Side-chain swaps in a minibinder against a Symmachiella helix-turn-helix domain protein

The site on this target, a helix-turn-helix domain protein from Symmachiella, poses a mixed chemical problem. Aspartates and glutamates lie among phenylalanines, alanines and the exposed backbone of a strand, so a binder must cover nonpolar surface without leaving nearby charges and hydrogen-bonding groups unpartnered.

Target sequence: MKTYEFTLFIDGMTESTDEFANAMFEAGCDDGTCGSSCGRVFIAFDREADSFLEAVLSAISDVHRGGYQVWRIDEADQVTQSDIARRLSVSRQMVHQYVSGQRGPGDFPPPMSDTKSGQKLWSWGEVAEWLHVNNFLDEEIVEQSSIINVINSFLSIRREEGLKPQLVKTIRKAVLS

Starting binder sequence: MEREWDPRFFRLIQQRLFDRHYAGVFSPEEREEFLRIAAGSSAERFRKARREVREKFRERLRQ

The predicted pose of the binder on its target:
Amino acid sequence: MKTYEFTLFIDGMTESTDEFANAMFEAGCDDGTCGSSCGRVFIAFDREADSFLEAVLSAISDVHRGGYQVWRIDEADQVTQSDIARRLSVSRQMVHQYVSGQRGPGDFPPPMSDTKSGQKLWSWGEVAEWLHVNNFLDEEIVEQSSIINVINSFLSIRREEGLKPQLVKTIRKAVLS
Amino acid sequence: MEREWDPRFFRLIQQRLFDRHYAGVFSPEEREEFLRIAAGSSAERFRKARREVREKFRERLRQ
């Protein structure tokens, strides 16, 4: 059993309350630390579990049982070269060498966004997979990124179903047929 | 993005832990000392302090 660190943002809450804290305690979130960022409340967990997936799913379940909704797991998939360097604990110069093809096999993932603004963003999921395939990163990190991306996609769709259920139904039928 | 940690949330959760899960294991003085140490807004301090108290609790149950 390991301790997993991750943060959940809470839907529809701009500041923590005593009611929220009591509900989180009763629901089993006593391994969490609360704060706020840009008007959104979050809980940073130190969750003991047998896997990252079990840790995150149990925490989401606990928050929901406490009467609150999870907005998303805190990990940005859109990253700059500086973000990549920070996550890998390497220099920005080394990341640039991978991006330019001076280092590695030369097939680094292309950026996600338009380059006209002068700032390029990559998908961390794509970068992590590339690093793993080329033996620069453990599979566990790639799996965690995939888990986060899948869960956040479901949470986003659930929110839209609550807001515009007929639109989501129509789109799902066409896109996922 | 800059994060603002909530020491009141932390204090409430820890007080509930002392009253329920850790009931009878720590003196009132030990509880106040823990809460005083974790009074800052640093997540690192909150997490470390919570971990230390949990480990002390587990040690005392083994005795």

The 63-residue binder meets the site with its N-terminal loop and its first and third helices. All structures here are computed, and each outcome reflects a predicted interface rather than a measured affinity. Every mutant carries two swaps in the binder and is compared with the working design, the best one up to that point.

1. E4R/L12R is predicted to make binding much weaker. In the starting design, loop residue E4 forms a backbone hydrogen bond with target S36, while L12 in the first helix rests against target D18 and A21. The mutant has no reliable pose. A backbone bond can survive a change of side chain, so the long, charged arginine at position 12 is the likelier cause.

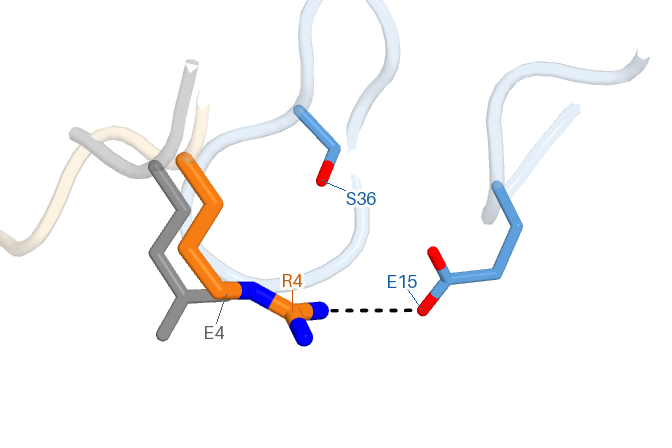
E4R beside target E15 and S36, with the old side chain in gray, the new one in orange and target residues in blue. Throughout, dashed lines are the polar contacts of just the one model drawn; only those that persist from model to model count as bonds in the text.

2. Bearing F9L/R16F, the binder is expected to bind far less strongly. Both positions are in the first helix: F9 sits against target F20, A21, M24 and C34, and R16 hydrogen-bonds to target N22 while lying on F25. No dependable complex emerges. Leucine may underfill the nonpolar patch, and phenylalanine cannot supply arginine's hydrogen bond.

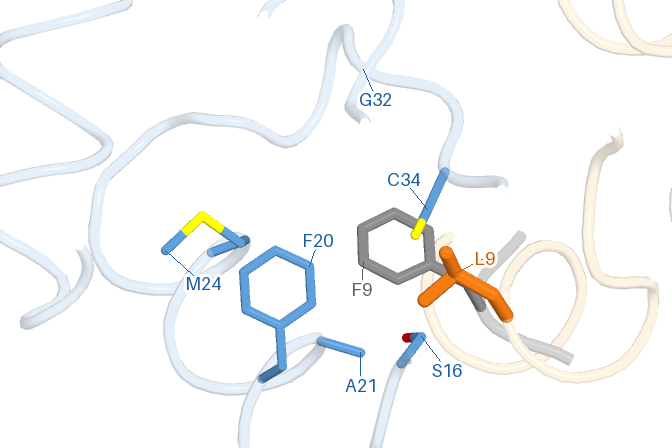
F9L, overlaid on the earlier pose, with target F20, A21, M24 and C34.

3. With R16N/R47T in place, the working design remains by far the better predicted binder. R47, in the third helix, forms salt bridges with target E5 and D46, and R16 reaches target N22 and F25. The mutant's placement is uncertain, but two short, neutral side chains plausibly lack the reach and charge for this acidic surface.

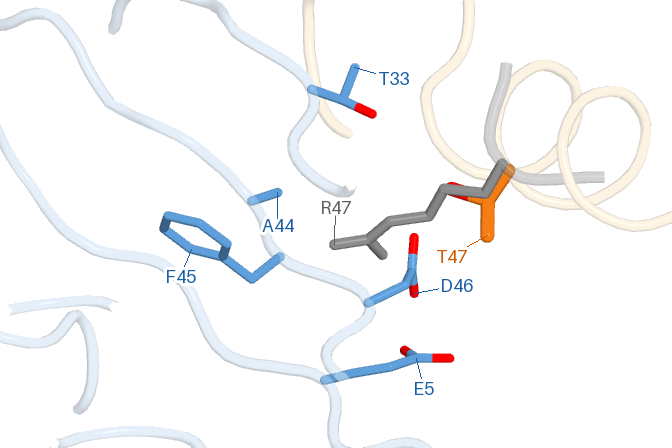
R47T, overlaid on the earlier pose, near target E5, T33 and D46.

4. In the modelled complex, the L12I/R31K mutant binds more favorably than the working design. I12 covers target D18 and A21 as leucine does, and position 31, in the second helix, has no persistent target contact as either arginine or lysine. The contacts do not explain the gain. Both swaps are carried forward.

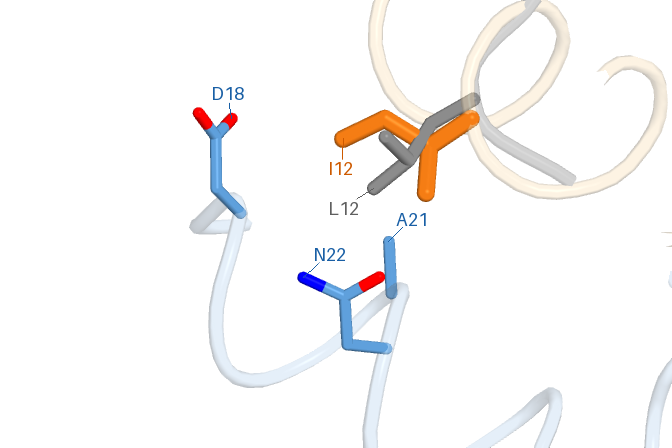
L12I against target D18, A21 and N22.

5. D6Y/R51Y makes predicted binding much weaker. D6, in the loop, hydrogen-bonds to target S16 and pairs its backbone with target C34, whereas R51 in the third helix only grazes target D46. The mutant cannot be placed with confidence. Position 6 has more to lose, and tyrosine may be unable to reproduce aspartate's short polar contact.

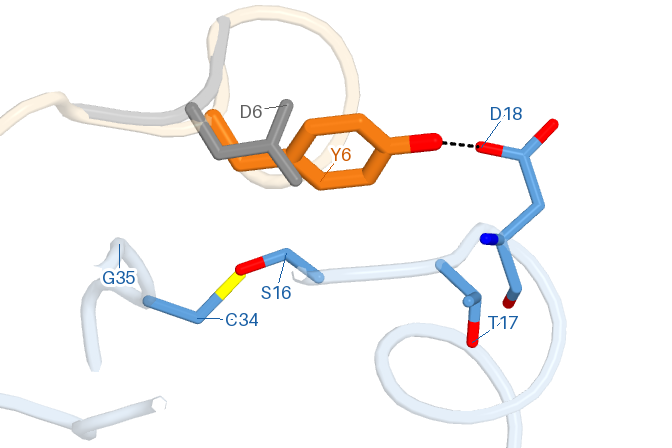
D6Y near target S16, D18 and C34.

6. Carrying R3K/R51P, the binder is predicted to hold the target far less tightly. Loop residue R3 lies on target F42 and forms a salt bridge with D74, and R51 contributes little direct contact. The new pose is unresolved. Lysine keeps the charge at position 3, but proline lacks a backbone NH and probably distorts the third helix.

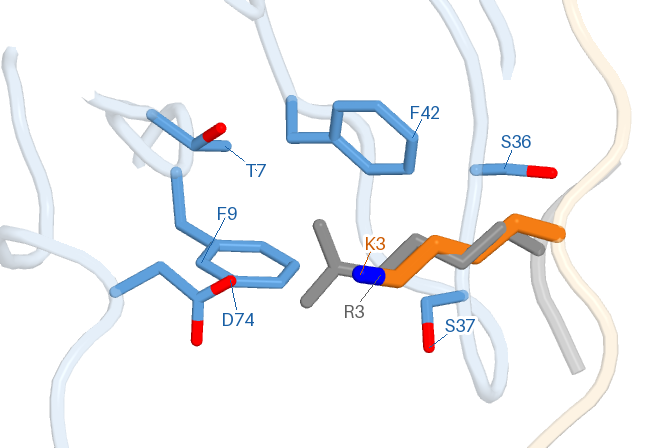
R3K, overlaid on the earlier pose, near target T7, F42 and D74.

7. If I12R/V53A is introduced, the working design stays well ahead in predicted binding. I12 covers target D18 and A21, while V53 in the third helix has no lasting target contact. No trustworthy pose results. A second large loss with arginine at position 12 suggests a poor fit there, although the smaller alanine could also loosen the binder's own fold.

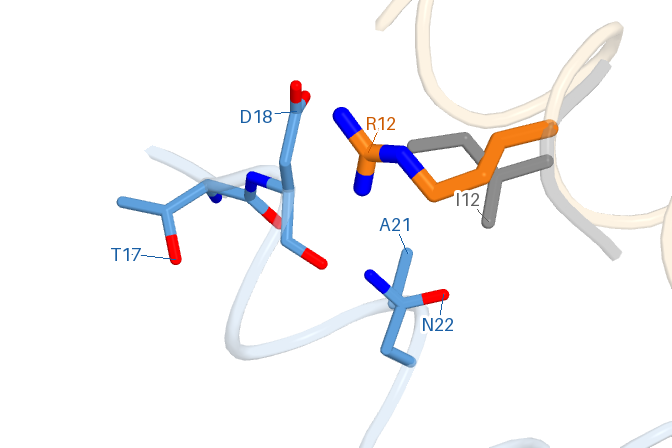
I12R, overlaid on the earlier pose, near target D18, A21 and N22.

8. In the computed complex, R16K/L17G binds far less favorably than the working design. There, R16 contacts target N22 and F25 and also forms a salt bridge with E26, while neighboring L17 lies against target F25 and D30. The mutant finds no clear position. Glycine removes a nonpolar side chain and tends to destabilize helices, so this result says little about lysine alone.

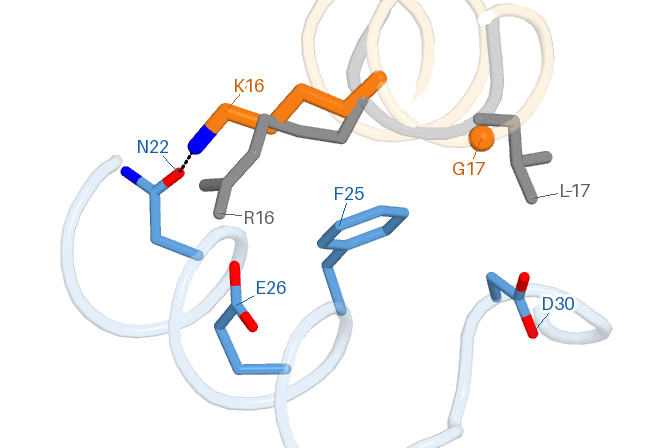
R16K/L17G with target N22, F25, E26 and D30.

9. D6N/R50L is expected to weaken binding sharply. D6 ties the loop to target S16 and C34. From the third helix, R50 rests on target D31 and hydrogen-bonds to T33 and the backbone of G32. The mutant gives no credible pose. Leucine cannot donate those bonds, and asparagine keeps aspartate's shape without its charge, so either swap could be responsible.

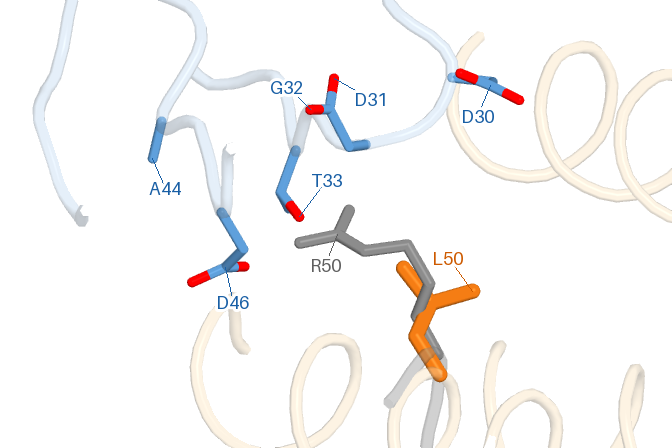
R50L, overlaid on the earlier pose, near target D31, G32, T33 and D46.

10. With D6F/H21F, the binder has a much lower predicted affinity. D6 hydrogen-bonds to target S16, and H21, in the first helix, touches target F25 and hydrogen-bonds to D30. The mutant's contacts cannot be read reliably, but phenylalanine side chains can make neither hydrogen bond, which may account for the loss.

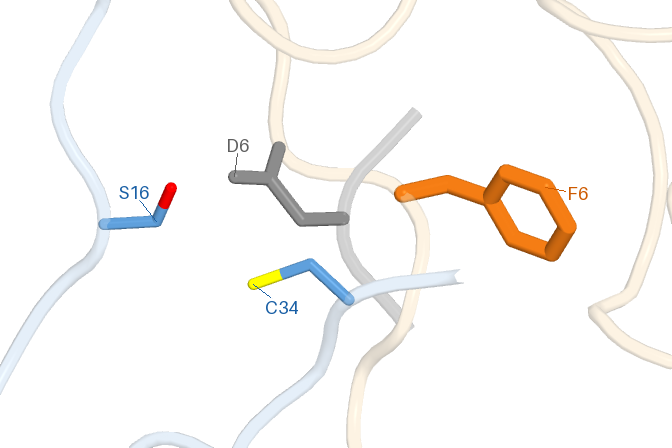
D6F, overlaid on the earlier pose, beside target S16 and C34.

11. Should R16L/H21K be made, the working design is still much the better binder in the prediction. R16 engages target N22, F25 and E26, and H21 engages F25 and D30. No settled pose is found. Lysine could in principle pair with target D30, whereas leucine offers nothing to N22 or E26, making position 16 the stronger suspect.

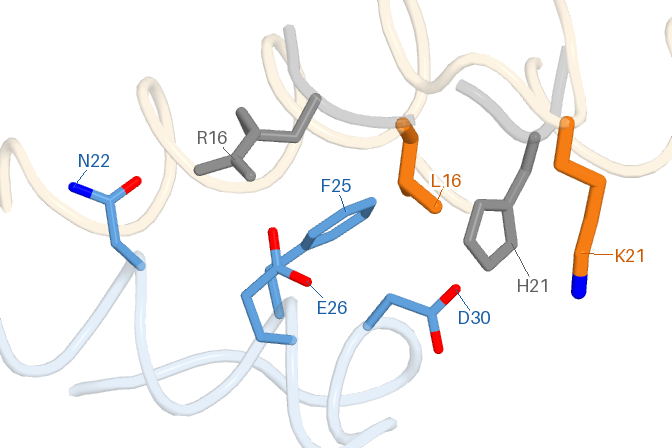
R16L/H21K, overlaid on the earlier pose, with target N22, F25, E26 and D30.

12. In the modelled complex, R3K/E4R binds about as favorably as the working design. K3 keeps the contact with target F42 and the salt bridge with D74, and R4 keeps the backbone bond with target S36. The swaps are not adopted, but their tolerance points to L12R in mutant 1 and R51P in mutant 6 as the damaging changes.

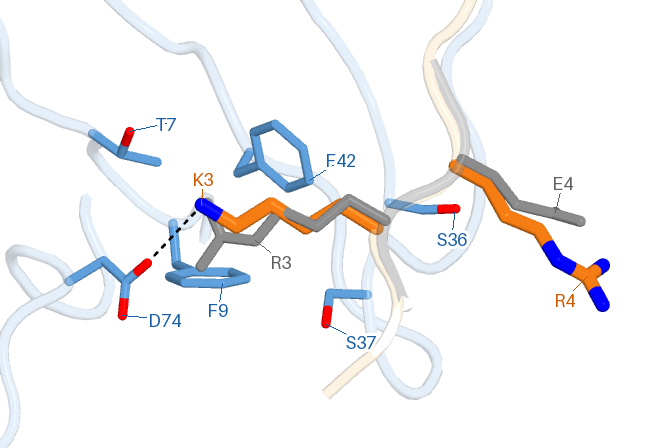
R3K/E4R with target S36, F42 and D74.

13. R16Y/R58N makes computed binding far weaker. R16 spans target N22, F25 and E26, and R58, late in the third helix, forms a salt bridge with target E48. The mutant's pose is too uncertain to interpret. Each swap removes a positive charge facing a glutamate, and tyrosine's ring may be a poor substitute for arginine's flexible reach.

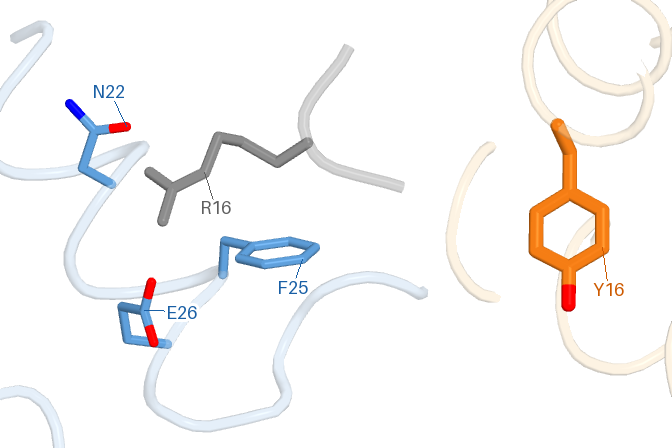
R16Y, overlaid on the earlier pose, near target N22, F25 and E26.

14. Bearing R50Y/R58V, the binder is predicted to bind much less strongly. Y50 rests on target D31 and T33 and hydrogen-bonds to the backbone of D30, but arginine's bonds to G32 and T33 are gone. V58 loses the salt bridge with target E48. Elsewhere, binder R54 gains a contact with target D31, while binder H21 leaves target F25 and D30. The added packing apparently cannot replace the lost polar contacts.

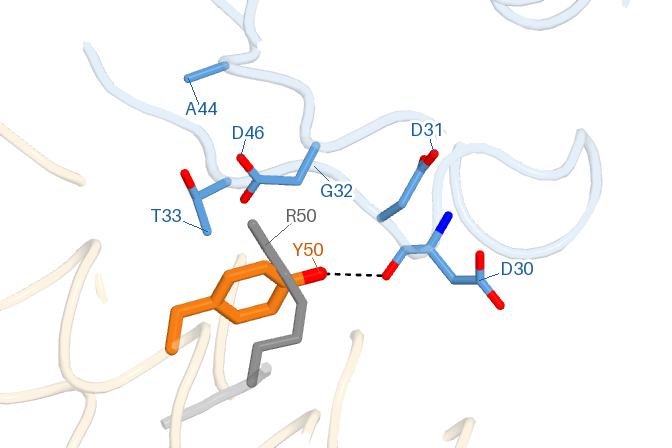
R50Y near target D30, D31, G32 and T33.

15. Once E4H/H21K is made, the working design is outperformed in predicted binding. H4 retains the backbone bond with target S36. K21 trades histidine's contact with target F25 and hydrogen bond to D30 for a salt bridge with D30. That ion pair may help, as may removing a negative charge near an acidic target, but the two effects are not separated. Both swaps enter the working design.

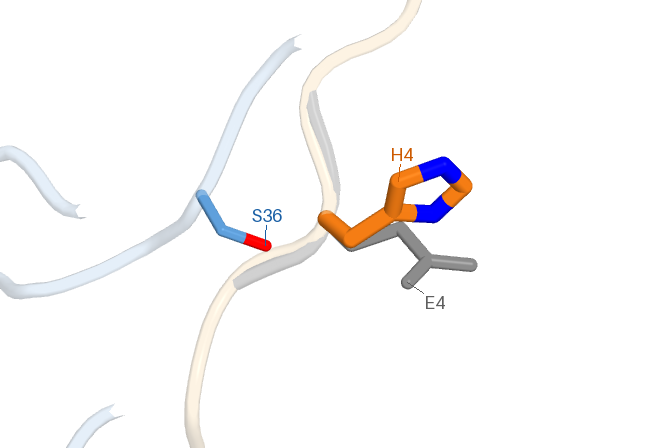
E4H beside target S36.

16. In the computed complex, H4R/I12R binds far less favorably than the working design. R4 preserves the backbone bond with target S36. R12 gives up isoleucine's packing on target D18 and A21 and forms a salt bridge with D18, while binder R8 loses its own bridge to that residue. Binder R54 gains a contact with target E48. Since arginine at position 4 is tolerated in mutant 12, the likely problem is that R12 sacrifices packing merely to take over an existing ion pair.

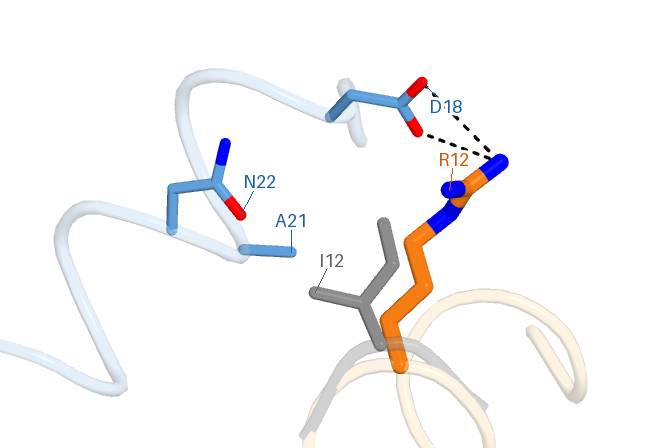
I12R with target D18, A21 and N22.

17. M1S/Q14M is predicted to make binding stronger. S1, like methionine, only brushes target S37 and C38, and position 14 in the first helix has no stable target contact before or after. The new contacts appear elsewhere: binder R3 hydrogen-bonds to target T7, and binder F9 and F10 settle against target T33. The effect may therefore be indirect and cannot be assigned to one swap. Both are kept.

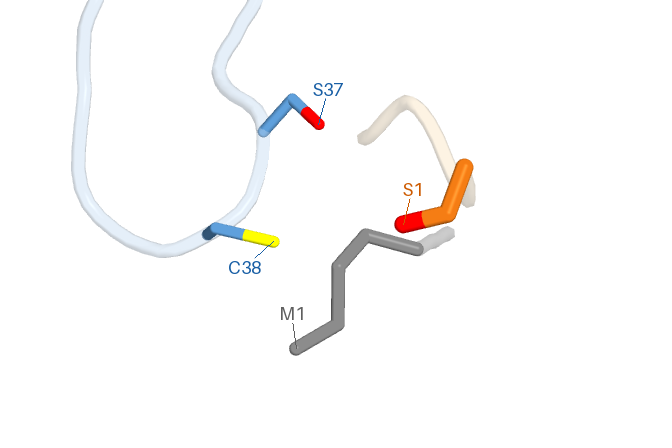
M1S near target S37 and C38.

18. Carrying R8K/R50F, the binder is expected to bind far more weakly. K8, in the first helix, keeps the salt bridge with target D18. F50 lies on target G32 and T33, forfeiting arginine's hydrogen bonds to T33 and the backbone of D30, D31 and G32, along with its salt bridge to D46. Binder R51 gains bridges to target E5 and D46, and binder R47 shifts its packing from target T33 to E5, but the newly gained R3 bond to target T7 and F10 contact with T33 disappear. The lost network at position 50 is the most plausible cause.

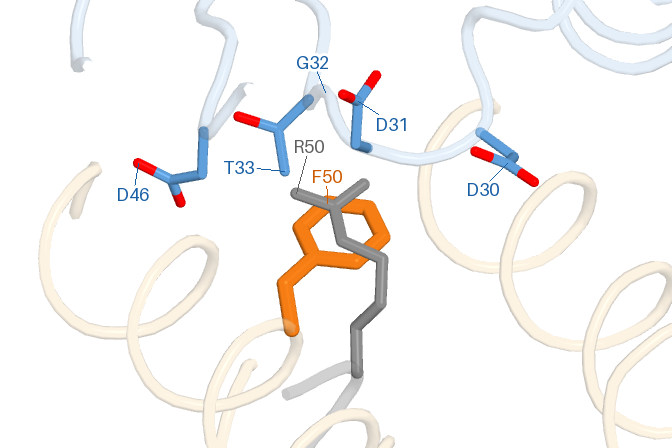
R50F near target D30, D31, G32, T33 and D46.

The best design overall is mutant 17, which carries M1S/E4H/L12I/Q14M/H21K/R31K. It has a confidently modelled interface and is predicted to bind far better than the starting design.

Final binder sequence: SERHWDPRFFRIIMQRLFDRKYAGVFSPEEKEEFLRIAAGSSAERFRKARREVREKFRERLRQ

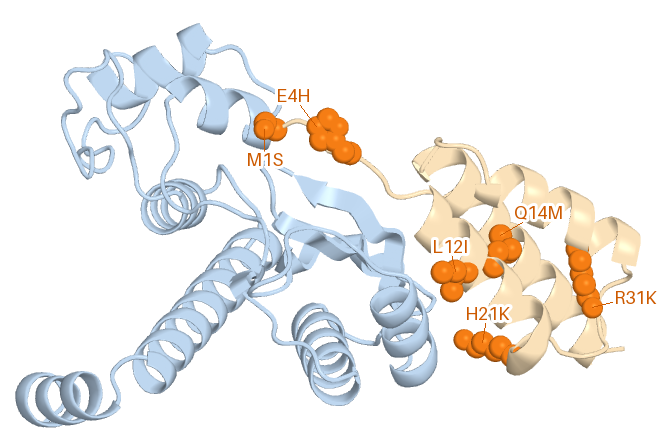
The final complex, with the target in pale blue, the binder in pale orange and the side chains that differ from the start as orange spheres.

The predictions favor a nonpolar center bordered by positive charge. At the center, binder W5 covers target T33, C34, F42 and A44, F9 covers target F20, A21 and M24, and I13 and L17 meet target F25. Position 12 suits a compact aliphatic residue over target A21. The loop pairs its backbone with target S36 and C34, accepting glutamate, arginine or histidine at position 4 and arginine or lysine at position 3, while D6 supplies a short polar contact to target S16.

Around this center, the predictions favor arginine at position 16, against target N22 and F25, and at position 50, where it bonds to the backbone of target D30 through G32. Binder R8, R20, K21, R47, R54 and R58 pair with the surrounding carboxylates. Every mutant that replaces D6, R16 or R50 fares much worse in the predictions, although each also carries a second swap. The changes to avoid are replacements at those three positions, arginine at position 12, proline or glycine within the contacting helices, and neutral residues in place of the third helix's salt bridges.